# An antibody Fv against a helical face of ribonuclease HII

The surface covered by this antibody lay on ribonuclease HII from Helicobacter pylori. It consisted of helical stretches and a short adjoining loop, with lysines and acidic residues interspersed among a few hydrophobic side chains.

Target sequence: MILGIDEAGRGCLAGSLFVAGVACSEKTALEFLEMGLKDSKKLSPKKRFFLEDKIKTHGEMKFWVVKKSANEIDNLGLGACLKLAIQEILENGRSLANKIKIDGNTAFGLNKRYPNIQTIIKGDEKIAQIAMASVLAKAFKDREMRQLHALFKEYGWDKNCG

Starting Fv: VH: EVQLVQSGAEVKKPGSSVKVSCKASGYTFTKYLMHWVRQAPGQGLEWIGEIFPEFDYTKYNQKFKDRATLTVDKSTSTAYMELSSLRSEDTAVYYCARTLTANAYTAFGVWGQGTLVTVSS VL: DIQMTQSPSSVSASVGDRVTITCKASQSINNRLAWYQQKPGKSPKLLIYKANNLQSGVPSRFSDSGSGTDFTLTISSLQPEDFATYFCQQDYSSPYTFGGGTKVEIK

Backbone model:
Amino acid sequence: MILGIDEAGRGCLAGSLFVAGVACSEKTALEFLEMGLKDSKKLSPKKRFFLEDKIKTHGEMKFWVVKKSANEIDNLGLGACLKLAIQEILENGRSLANKIKIDGNTAFGLNKRYPNIQTIIKGDEKIAQIAMASVLAKAFKDREMRQLHALFKEYGWDKNCG
Amino acid sequence: EVQLVQSGAEVKKPGSSVKVSCKASGYTFTKYLMHWVRQAPGQGLEWIGEIFPEFDYTKYNQKFKDRATLTVDKSTSTAYMELSSLRSEDTAVYYCARTLTANAYTAFGVWGQGTLVTVSS
Amino acid sequence: DIQMTQSPSSVSASVGDRVTITCKASQSINNRLAWYQQKPGKSPKLLIYKANNLQSGVPSRFSDSGSGTDFTLTISSLQPEDFATYFCQQDYSSPYTFGGGTKVEIK
């Protein structure tokens, strides 16, 4: 069992930051690679929706999605929000996995409390569980952005970060 | 109405192959997983494998992986199960079954009527 | 593979009786259990999914209790049309395995 962690929305000025974790066995990870998870960065929206549904409905799968609002990011800063979101996932999921793999180059100091953390640069291209987390985080972010766009269009507000 | 209509009963000799068809209607064929399950006479149910027609993705029960082949024809909304190197213990009713919901791992909500395959000398 | 052990293999009961059928998984499957009814000469019919979700059109006399490894299907007041064989199935992970079945016979 590996717990993979990744985020979406860190570069967007509008809306929320989403951080996701996915825990599953290596056998299940291989099944998802065979479904076309091999390059999560090149997933079409249709393929991403398909994979999100499979992740959410697979019986072995455990997952978490943590939202940090734009107001929380403004008040605490992006790094603190990322750390808090990752910590929430770890508190709920670390007992389910013997290895924890986080996308990027920093564990935000959490490796002092959770010694089995490994950071993986471009982890969403290298680690299936990180790629699954990326799919979930991106799907939640995209749904929020579609809702915000619809609201702005209905009330005549300016379009911004998509 | 959602329906799965299977091909008729077949009698086969040991060592031959059988190909069972399952024609779907009343729903968007490419949005749902299709499963294949068999039931030997007086016995329980055994999962053979699954196919997702949108991407032609398949997964097999390891017991059958060397002998079973699942395919689809999207233009006719038809799923196929082929079983090769038949033996007498392959005598069973073979079912196609669709998931309850689209794009999901869920229970089997819609079943075909079944196809009896008899393997005898 | 996850083994599904179903008991009893058969039960004989009268109309109006409460019937219980048990299903045990060889490991935790959380709530990923389904129940099917199969009448003679017919294909299986989904009754219950995710342990306690009653499929549309299924009478409320059918229910499930349990989670993890031990599950029970209950028919609260047996009707003549409930003469059938019942199967549990796990959909937790592939291969999706079924219990051996329980034949319910009307006395």
């Amino acid at each position: 069992m590996i717990l993979g962690i990744d985020e979406a929305g860190r570069g967007c000025l509008a809306g929320s930051l989403f951080v996701a974790g996915v825990a599953c066995s290596e056998k299940t990870a291989l099944e998802f690679l065979e479904m076309g998870l091999k390059d999560s960065k090149k997933l079409s929206p249709k393929k991403r929706f398909f994979l999100e549904d499979k992740i959410k409905t697979h019986g072995e799968m455990k997952f978490w999605v943590v939202k940090k609002s734009a107001n929380e990011i403004d008040n605490l800063g992006l790094g603190a929000c990322l750390k808090l979101a990752i910590q929430e996932i770890l508190e709920n999921g670390r007992s389910l996995a013997n290895k924890i793999k986080i996308d990027g180059n920093t564990a935000f100091g959490l490796n002092k409390r959770y010694p089995n953390i490994q950071t993986i640069i471009k982890g969403d291209e290298k680690i299936a569980q990180i790629a699954m987390a990326s799919v979930l985080a991106k799907a939640f972010k995209d749904r929020e952005m579609r809702q915000l766009h619809a609201l702005f269009k209905e009330y005549g507000w300016d379009k911004n970060c998509g | 109405e959602v329906q799965l209509v299977q091909s008729g009963a077949e009698v086969k000799k040991p060592g031959s192959s059988v190909k069972v068809s399952c024609k779907a209607s009343g729903y968007t064929f490419t949005k749902y997983l299709m499963h294949w399950v068999r039931q030997a006479p007086g016995q329980g149910l055994e999962w053979i494998g699954e196919i997702f027609p949108e991407f032609d993705y398949t997964k097999y029960n390891q017991k059958f992986k060397d002998r079973a082949t699942l395919t689809v024809d999207k233009s006719t909304s038809t799923a196929y199960m082929e079983l090769s190197s038949l033996r007498s213990e392959d005598t069973a009713v073979y079912y196609c079954a669709r998931t309850l919901t689209a794009n999901a791992y869920t229970a089997f909500g819609v079943w075909g009527q079944g196809t009896l395959v008899t393997v005898s000398s | 593979d996850i083994q599904m052990t179903q008991s009893p293999s058969s039960v004989s009961a009268s109309v109006g009786d409460r019937v219980t059928i048990t299903c045990k998984a060889s490991q935790s499957i959380n709530n990923r259990l389904a129940w099917y009814q199969q009448k003679p000469g017919k294909s299986p019919k989904l009754l219950i999914y995710k342990a306690n979700n009653l499929q549309s059109g299924v009478p409320s006399r059918f229910s499930d209790s349990g989670s993890g490894t031990d599950f029970t299907l209950t028919i609260s007041s047996l009707q003549p049309e409930d003469f059938a064989t019942y199967f549990c199935q796990q959909d937790y992970s592939s291969p999706y395995t079924f219990g051996g079945g329980t034949k319910v016979e009307i006395k």

All structures and binding outcomes described here came from prediction, and none was measured. Binder residues carry the prefix H: for the heavy chain or L: for the light chain, and are numbered sequentially along each chain rather than by an antibody scheme. Residues without a prefix belong to the target. Each mutant was built on, and compared with, the best design up to that point, called the baseline.

## The heavy-chain loops and CDR-L3

H:F55L, in CDR-H2, made the Fv more likely to bind, by the model. The starting design could not be placed reliably on the target, whereas the mutant settled with its leucine against K46, K47 and F50. Lysine has a hydrocarbon stem beneath its charged tip, so two lysines and a phenylalanine plausibly offered a greasy patch suited to an aliphatic side chain. This mutant became the baseline.

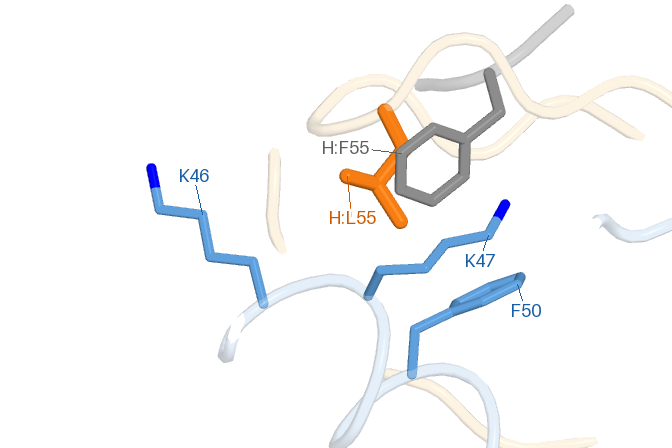
H:F55L is shown with the old side chain in gray, the new one in orange, and target residues K46, K47 and F50 in blue. Each close-up shows one of several predicted models, with close polar atoms joined by dashes; the description keeps to bonds found in a majority of the models.

With L:Y92S, in CDR-L3, predicted binding became far less likely. The tyrosine had rested on G59 and E60 in the target's loop, and its backbone had hydrogen-bonded to that of G59. Serine could make the same backbone bond, yet the mutant had no dependable placement, suggesting that the ring helped hold the two loops together. The tyrosine stayed.

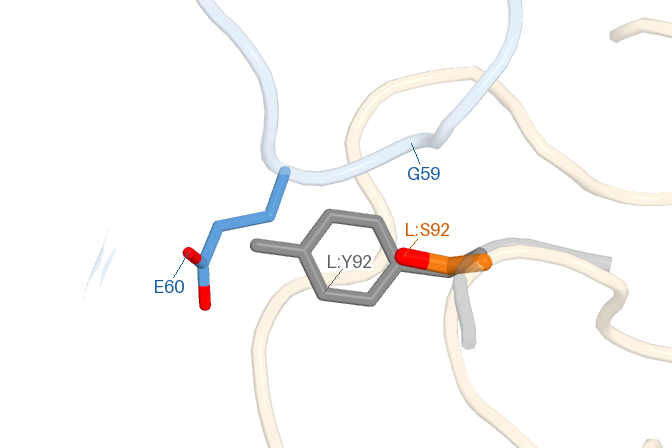
L:Y92S is laid onto the baseline's pose beside target residues G59 and E60.

The model rated H:N103T, in CDR-H3, more likely to bind. Asparagine had lain against D53 and hydrogen-bonded to it, while threonine only grazed D53 and T57. However, the neighboring H:A104 gained a backbone hydrogen bond to D53 and contact with D53 and K54, although H:Y105 lost its backbone bond to T57. The branched threonine may have favored a loop shape that fitted better overall. It was carried forward.

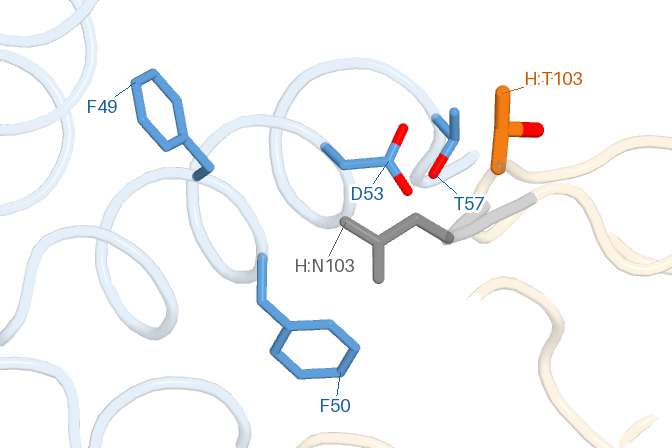
H:N103T is shown with target residues F49, F50, D53 and T57.

The double mutant H:E54D/L:Y92Q was far less likely to bind in the prediction, and was dropped. H:E54 had leaned on K46 and formed a salt bridge with it, and L:Y92 had held G59 and E60. After the change, no reliable complex emerged. Aspartate keeps the charge but shortens the reach, while glutamine gives up the aromatic ring, so either or both could have been responsible.

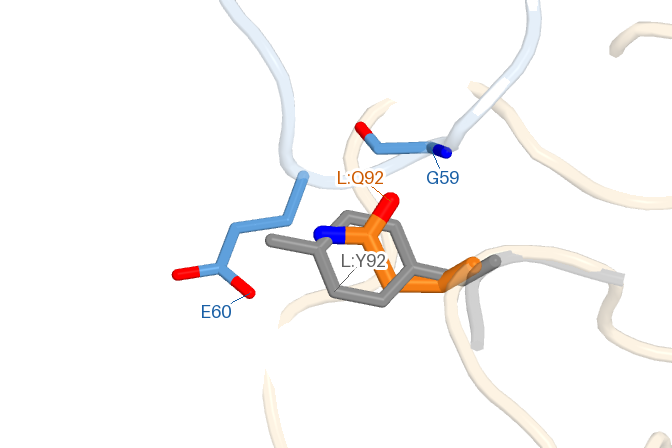
The L:Y92Q mutation is shown with target residues G59 and E60.

H:L55Y left the Fv far less likely to bind, according to the model. Leucine's contacts with K46, K47 and F50 gave way to an uncertain placement of the whole binder. A rigid ring tipped with a hydroxyl was probably too long or too polar for that patch, and leucine remained.

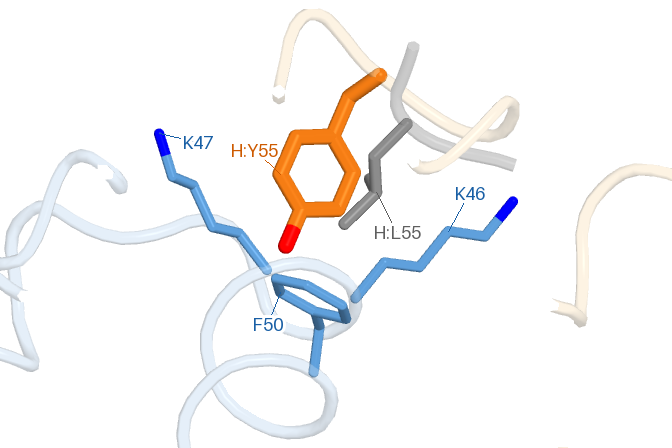
H:L55Y appears beside target residues K46, K47 and F50.

For H:A104G, the computed likelihood of binding fell. Alanine had sat against D53 and K54 with a backbone hydrogen bond to D53, but glycine merely brushed D53 and T57. H:T103 gained contact with D53, evidently without making up the difference. Removing the methyl group probably cost packing and loosened the loop, so the baseline kept alanine.

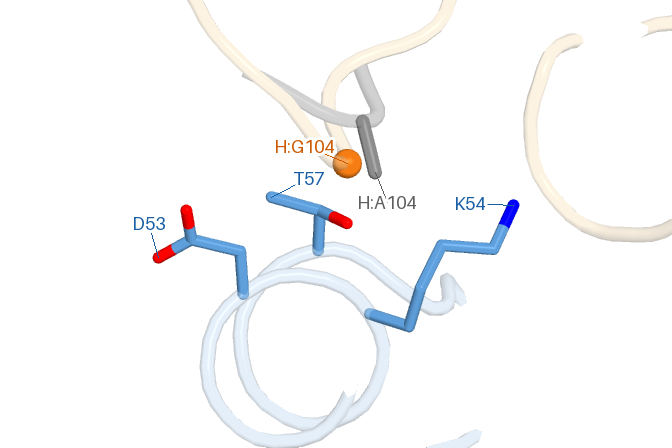
H:A104G is shown with target residues D53, K54 and T57.

## Around F50, K54 and the adjoining loop

H:F52N, in CDR-H2, was modelled as far less likely to bind and was discarded. The binder's phenylalanine had lain against the target's F50, and with asparagine the model found no trustworthy arrangement. A small polar amide would be a poor cover for an exposed aromatic ring.

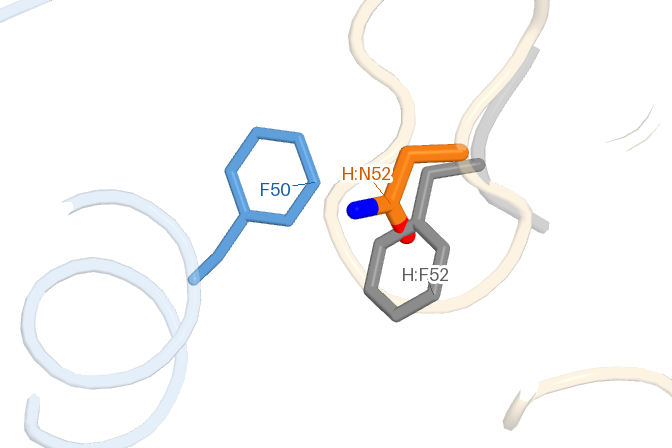
H:F52N is laid onto the baseline's pose next to target residue F50.

Together, L:R32F/L:S94F made binding far less likely, by the model. In CDR-L1, L:R32 had hydrogen-bonded to the backbone of T57 and touched G59, while L:S94 in CDR-L3 had scarcely reached E31. The mutant lacked a settled position. Phenylalanine cannot replace arginine's side-chain hydrogen bond, and a ring in place of the serine might have crowded the edge of the site, but the two effects were not separated. Neither mutation was kept.

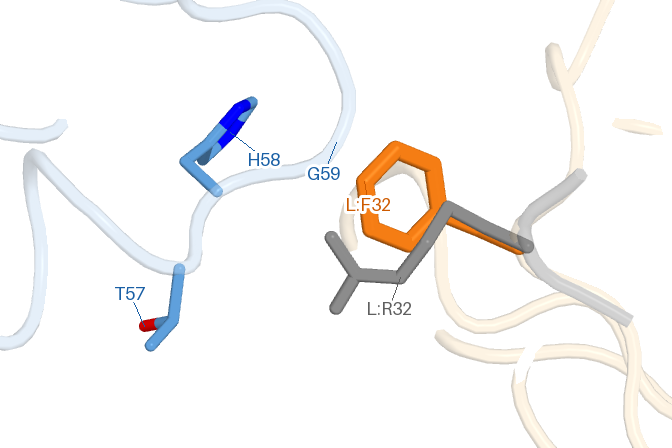
The L:R32F mutation is laid onto the baseline's pose with target residues T57, H58 and G59.

The prediction for H:F52E was that it was far less likely to bind. The ring that had met F50 was again absent, and again the complex was poorly defined. Any attraction between glutamate and nearby K54 apparently did not compensate. Both polar replacements thus pointed to a need for hydrophobic contact here, and phenylalanine stayed.

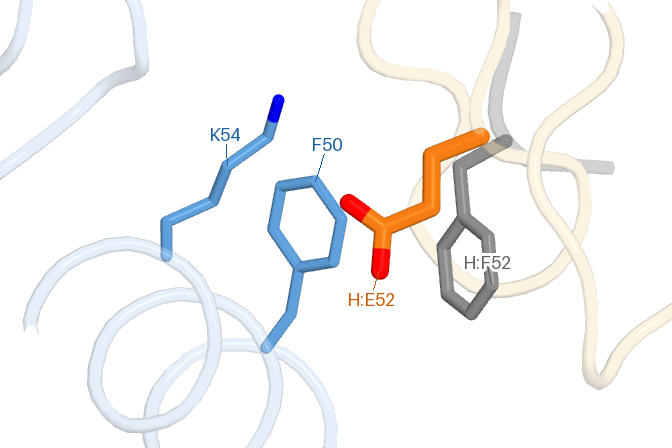
H:F52E is overlaid on the baseline's pose near target residues F50 and K54.

H:E50Y, also in CDR-H2, came out of the model far less likely to bind. Glutamate had formed a salt bridge with K54, and the tyrosine mutant could not be positioned with confidence. The loss of the charge pair, the added bulk, or both could explain this. The baseline was unchanged.

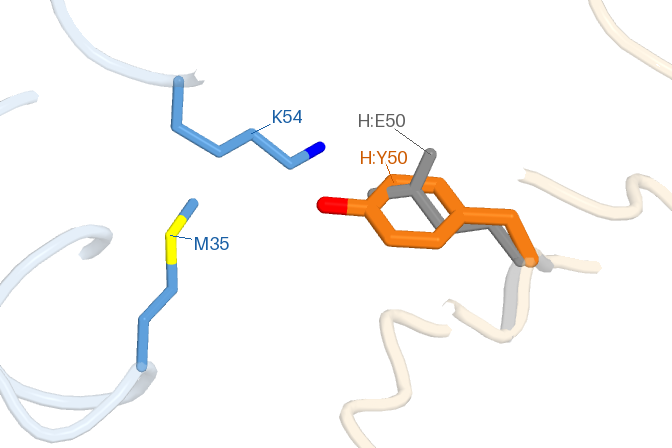
H:E50Y is overlaid on the baseline's pose with target residues M35 and K54.

H:L55F, which restored the starting residue, was predicted to be less likely to bind, so leucine was retained. Phenylalanine met K46, K47 and F50 just as leucine had, and the contacts alone did not explain the difference. This mutant did have a defined pose, though, and differed from the start only by H:N103T, which suggested that the threonine helped settle the complex.

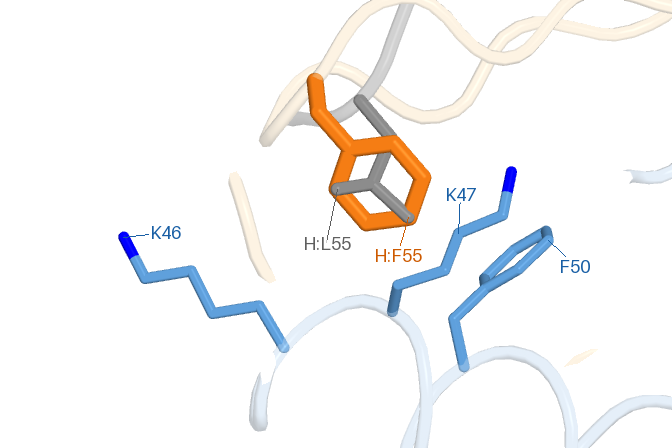
H:L55F is shown beside target residues K46, K47 and F50.

With L:Y92R, the model judged binding far less likely, and the mutant was set aside. Tyrosine's hold on G59 and E60 was replaced by no clear binding arrangement. Arginine is large and might in principle have paired with E60, but it fared like the small serine. The shape of the tyrosine therefore seemed to matter more than size or a complementary charge.

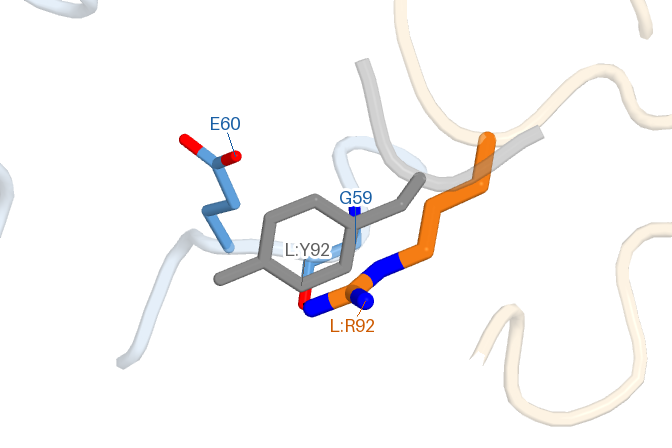
L:Y92R appears with target residues G59 and E60.

## CDR-H3 and the loops flanking it

H:A102K raised the modelled likelihood of binding and entered the baseline. Alanine had made no consistent contact with the target, and lysine only skimmed D53, while H:A104 stopped packing against that residue. These contacts did not account for the gain. A loose attraction to the acidic D53 was possible, but no salt bridge appeared.

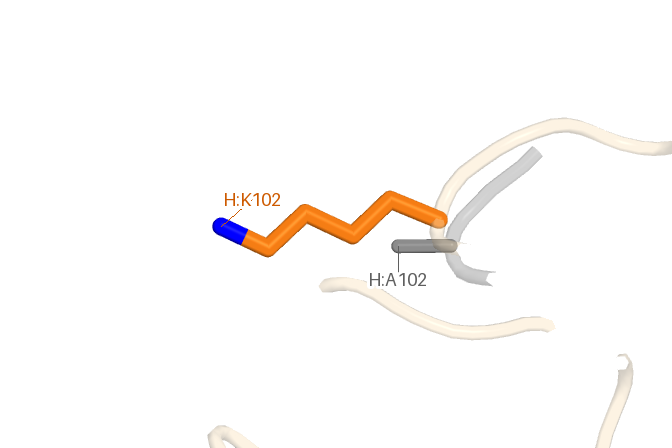
H:A102K is shown with no target residue close enough to be drawn.

H:L55V/H:A104P was more likely to bind, by the model, and both mutations were carried forward. Valine kept leucine's contacts with K46, K47 and F50. Alanine had touched K54 and bonded through its backbone to D53, whereas proline lay against both residues and made its backbone hydrogen bond to T57. H:Y105 gained a hydrogen bond to K54 and contact with K54 and the target histidine H58, while L:R32 lost contact with G59. Proline restricts the backbone and may have fixed CDR-H3 in a favorable shape, but neither mutation was tested alone, so the gain belonged to the pair.

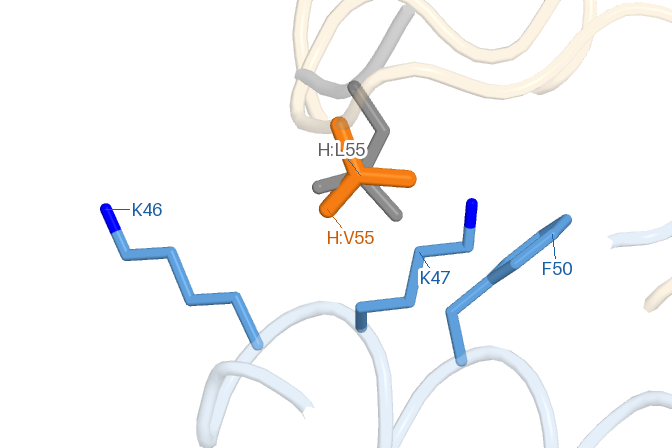
The H:L55V mutation is shown with target residues K46, K47 and F50.

H:V55H/L:Y92W was computed to be far less likely to bind and was not adopted. Valine had occupied the patch of K46, K47 and F50, and tyrosine had lain along G59 and E60, but the mutant found no convincing position. Histidine put a polar ring by the lysine stems, and tryptophan may have been too broad for the loop. Their separate contributions remained unknown.

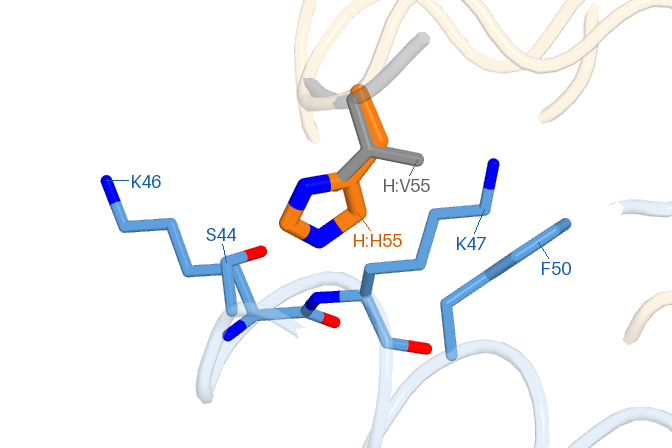
The H:V55H mutation is laid onto the baseline's pose with target residues S44, K46, K47 and F50.

## The interface as a whole

The best design was the starting Fv with H:F55V/H:A102K/H:N103T/H:A104P. By the model, it was far more likely to bind than the start, and its interface was predicted with confidence.

Final Fv: VH: EVQLVQSGAEVKKPGSSVKVSCKASGYTFTKYLMHWVRQAPGQGLEWIGEIFPEVDYTKYNQKFKDRATLTVDKSTSTAYMELSSLRSEDTAVYYCARTLTKTPYTAFGVWGQGTLVTVSS VL: DIQMTQSPSSVSASVGDRVTITCKASQSINNRLAWYQQKPGKSPKLLIYKANNLQSGVPSRFSDSGSGTDFTLTISSLQPEDFATYFCQQDYSSPYTFGGGTKVEIK

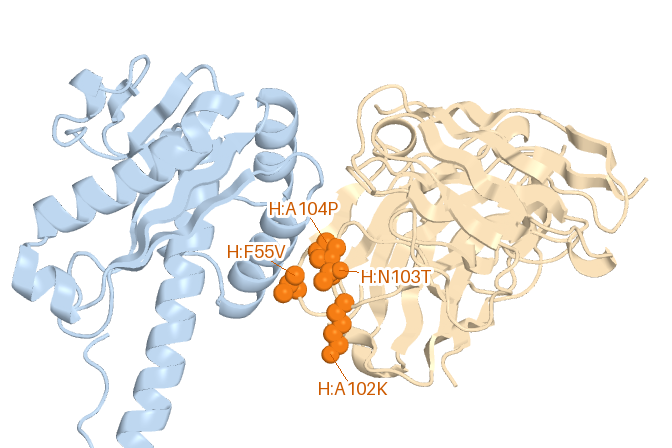
The whole final complex is shown with the target in pale blue, the binder in pale orange, and side chains that differ from the start as orange spheres.

The predictions favored hydrophobic cover for F50, supplied by H:L33, H:F52, H:V55 and H:Y57, the last of which also reached M35. At H:55, beside K46 and K47, they preferred a compact aliphatic side chain to an aromatic one. Nearby, H:E54 rested on K46 and the backbone of H:D56 bonded to K47. K54 was met by an acidic partner, H:E50, and by hydrogen bonds from H:Y57 and H:Y105.

Over D53 and T57, the favored CDR-H3 had lysine, threonine and proline at H:102 to H:104, perhaps as much for loop shape as for direct contact. The light chain held the end of the helix and the loop, with L:R32 bonding to the backbone of T57, L:S93 against H58, and L:Y92 along G59 and E60.

The predictions argued against polar residues at H:52, rings at H:55, glycine at H:104, and trading the acid at H:50 for tyrosine. They also favored keeping tyrosine at L:92, since every mutant that replaced it, alone or in a pair, was modelled as far less likely to bind.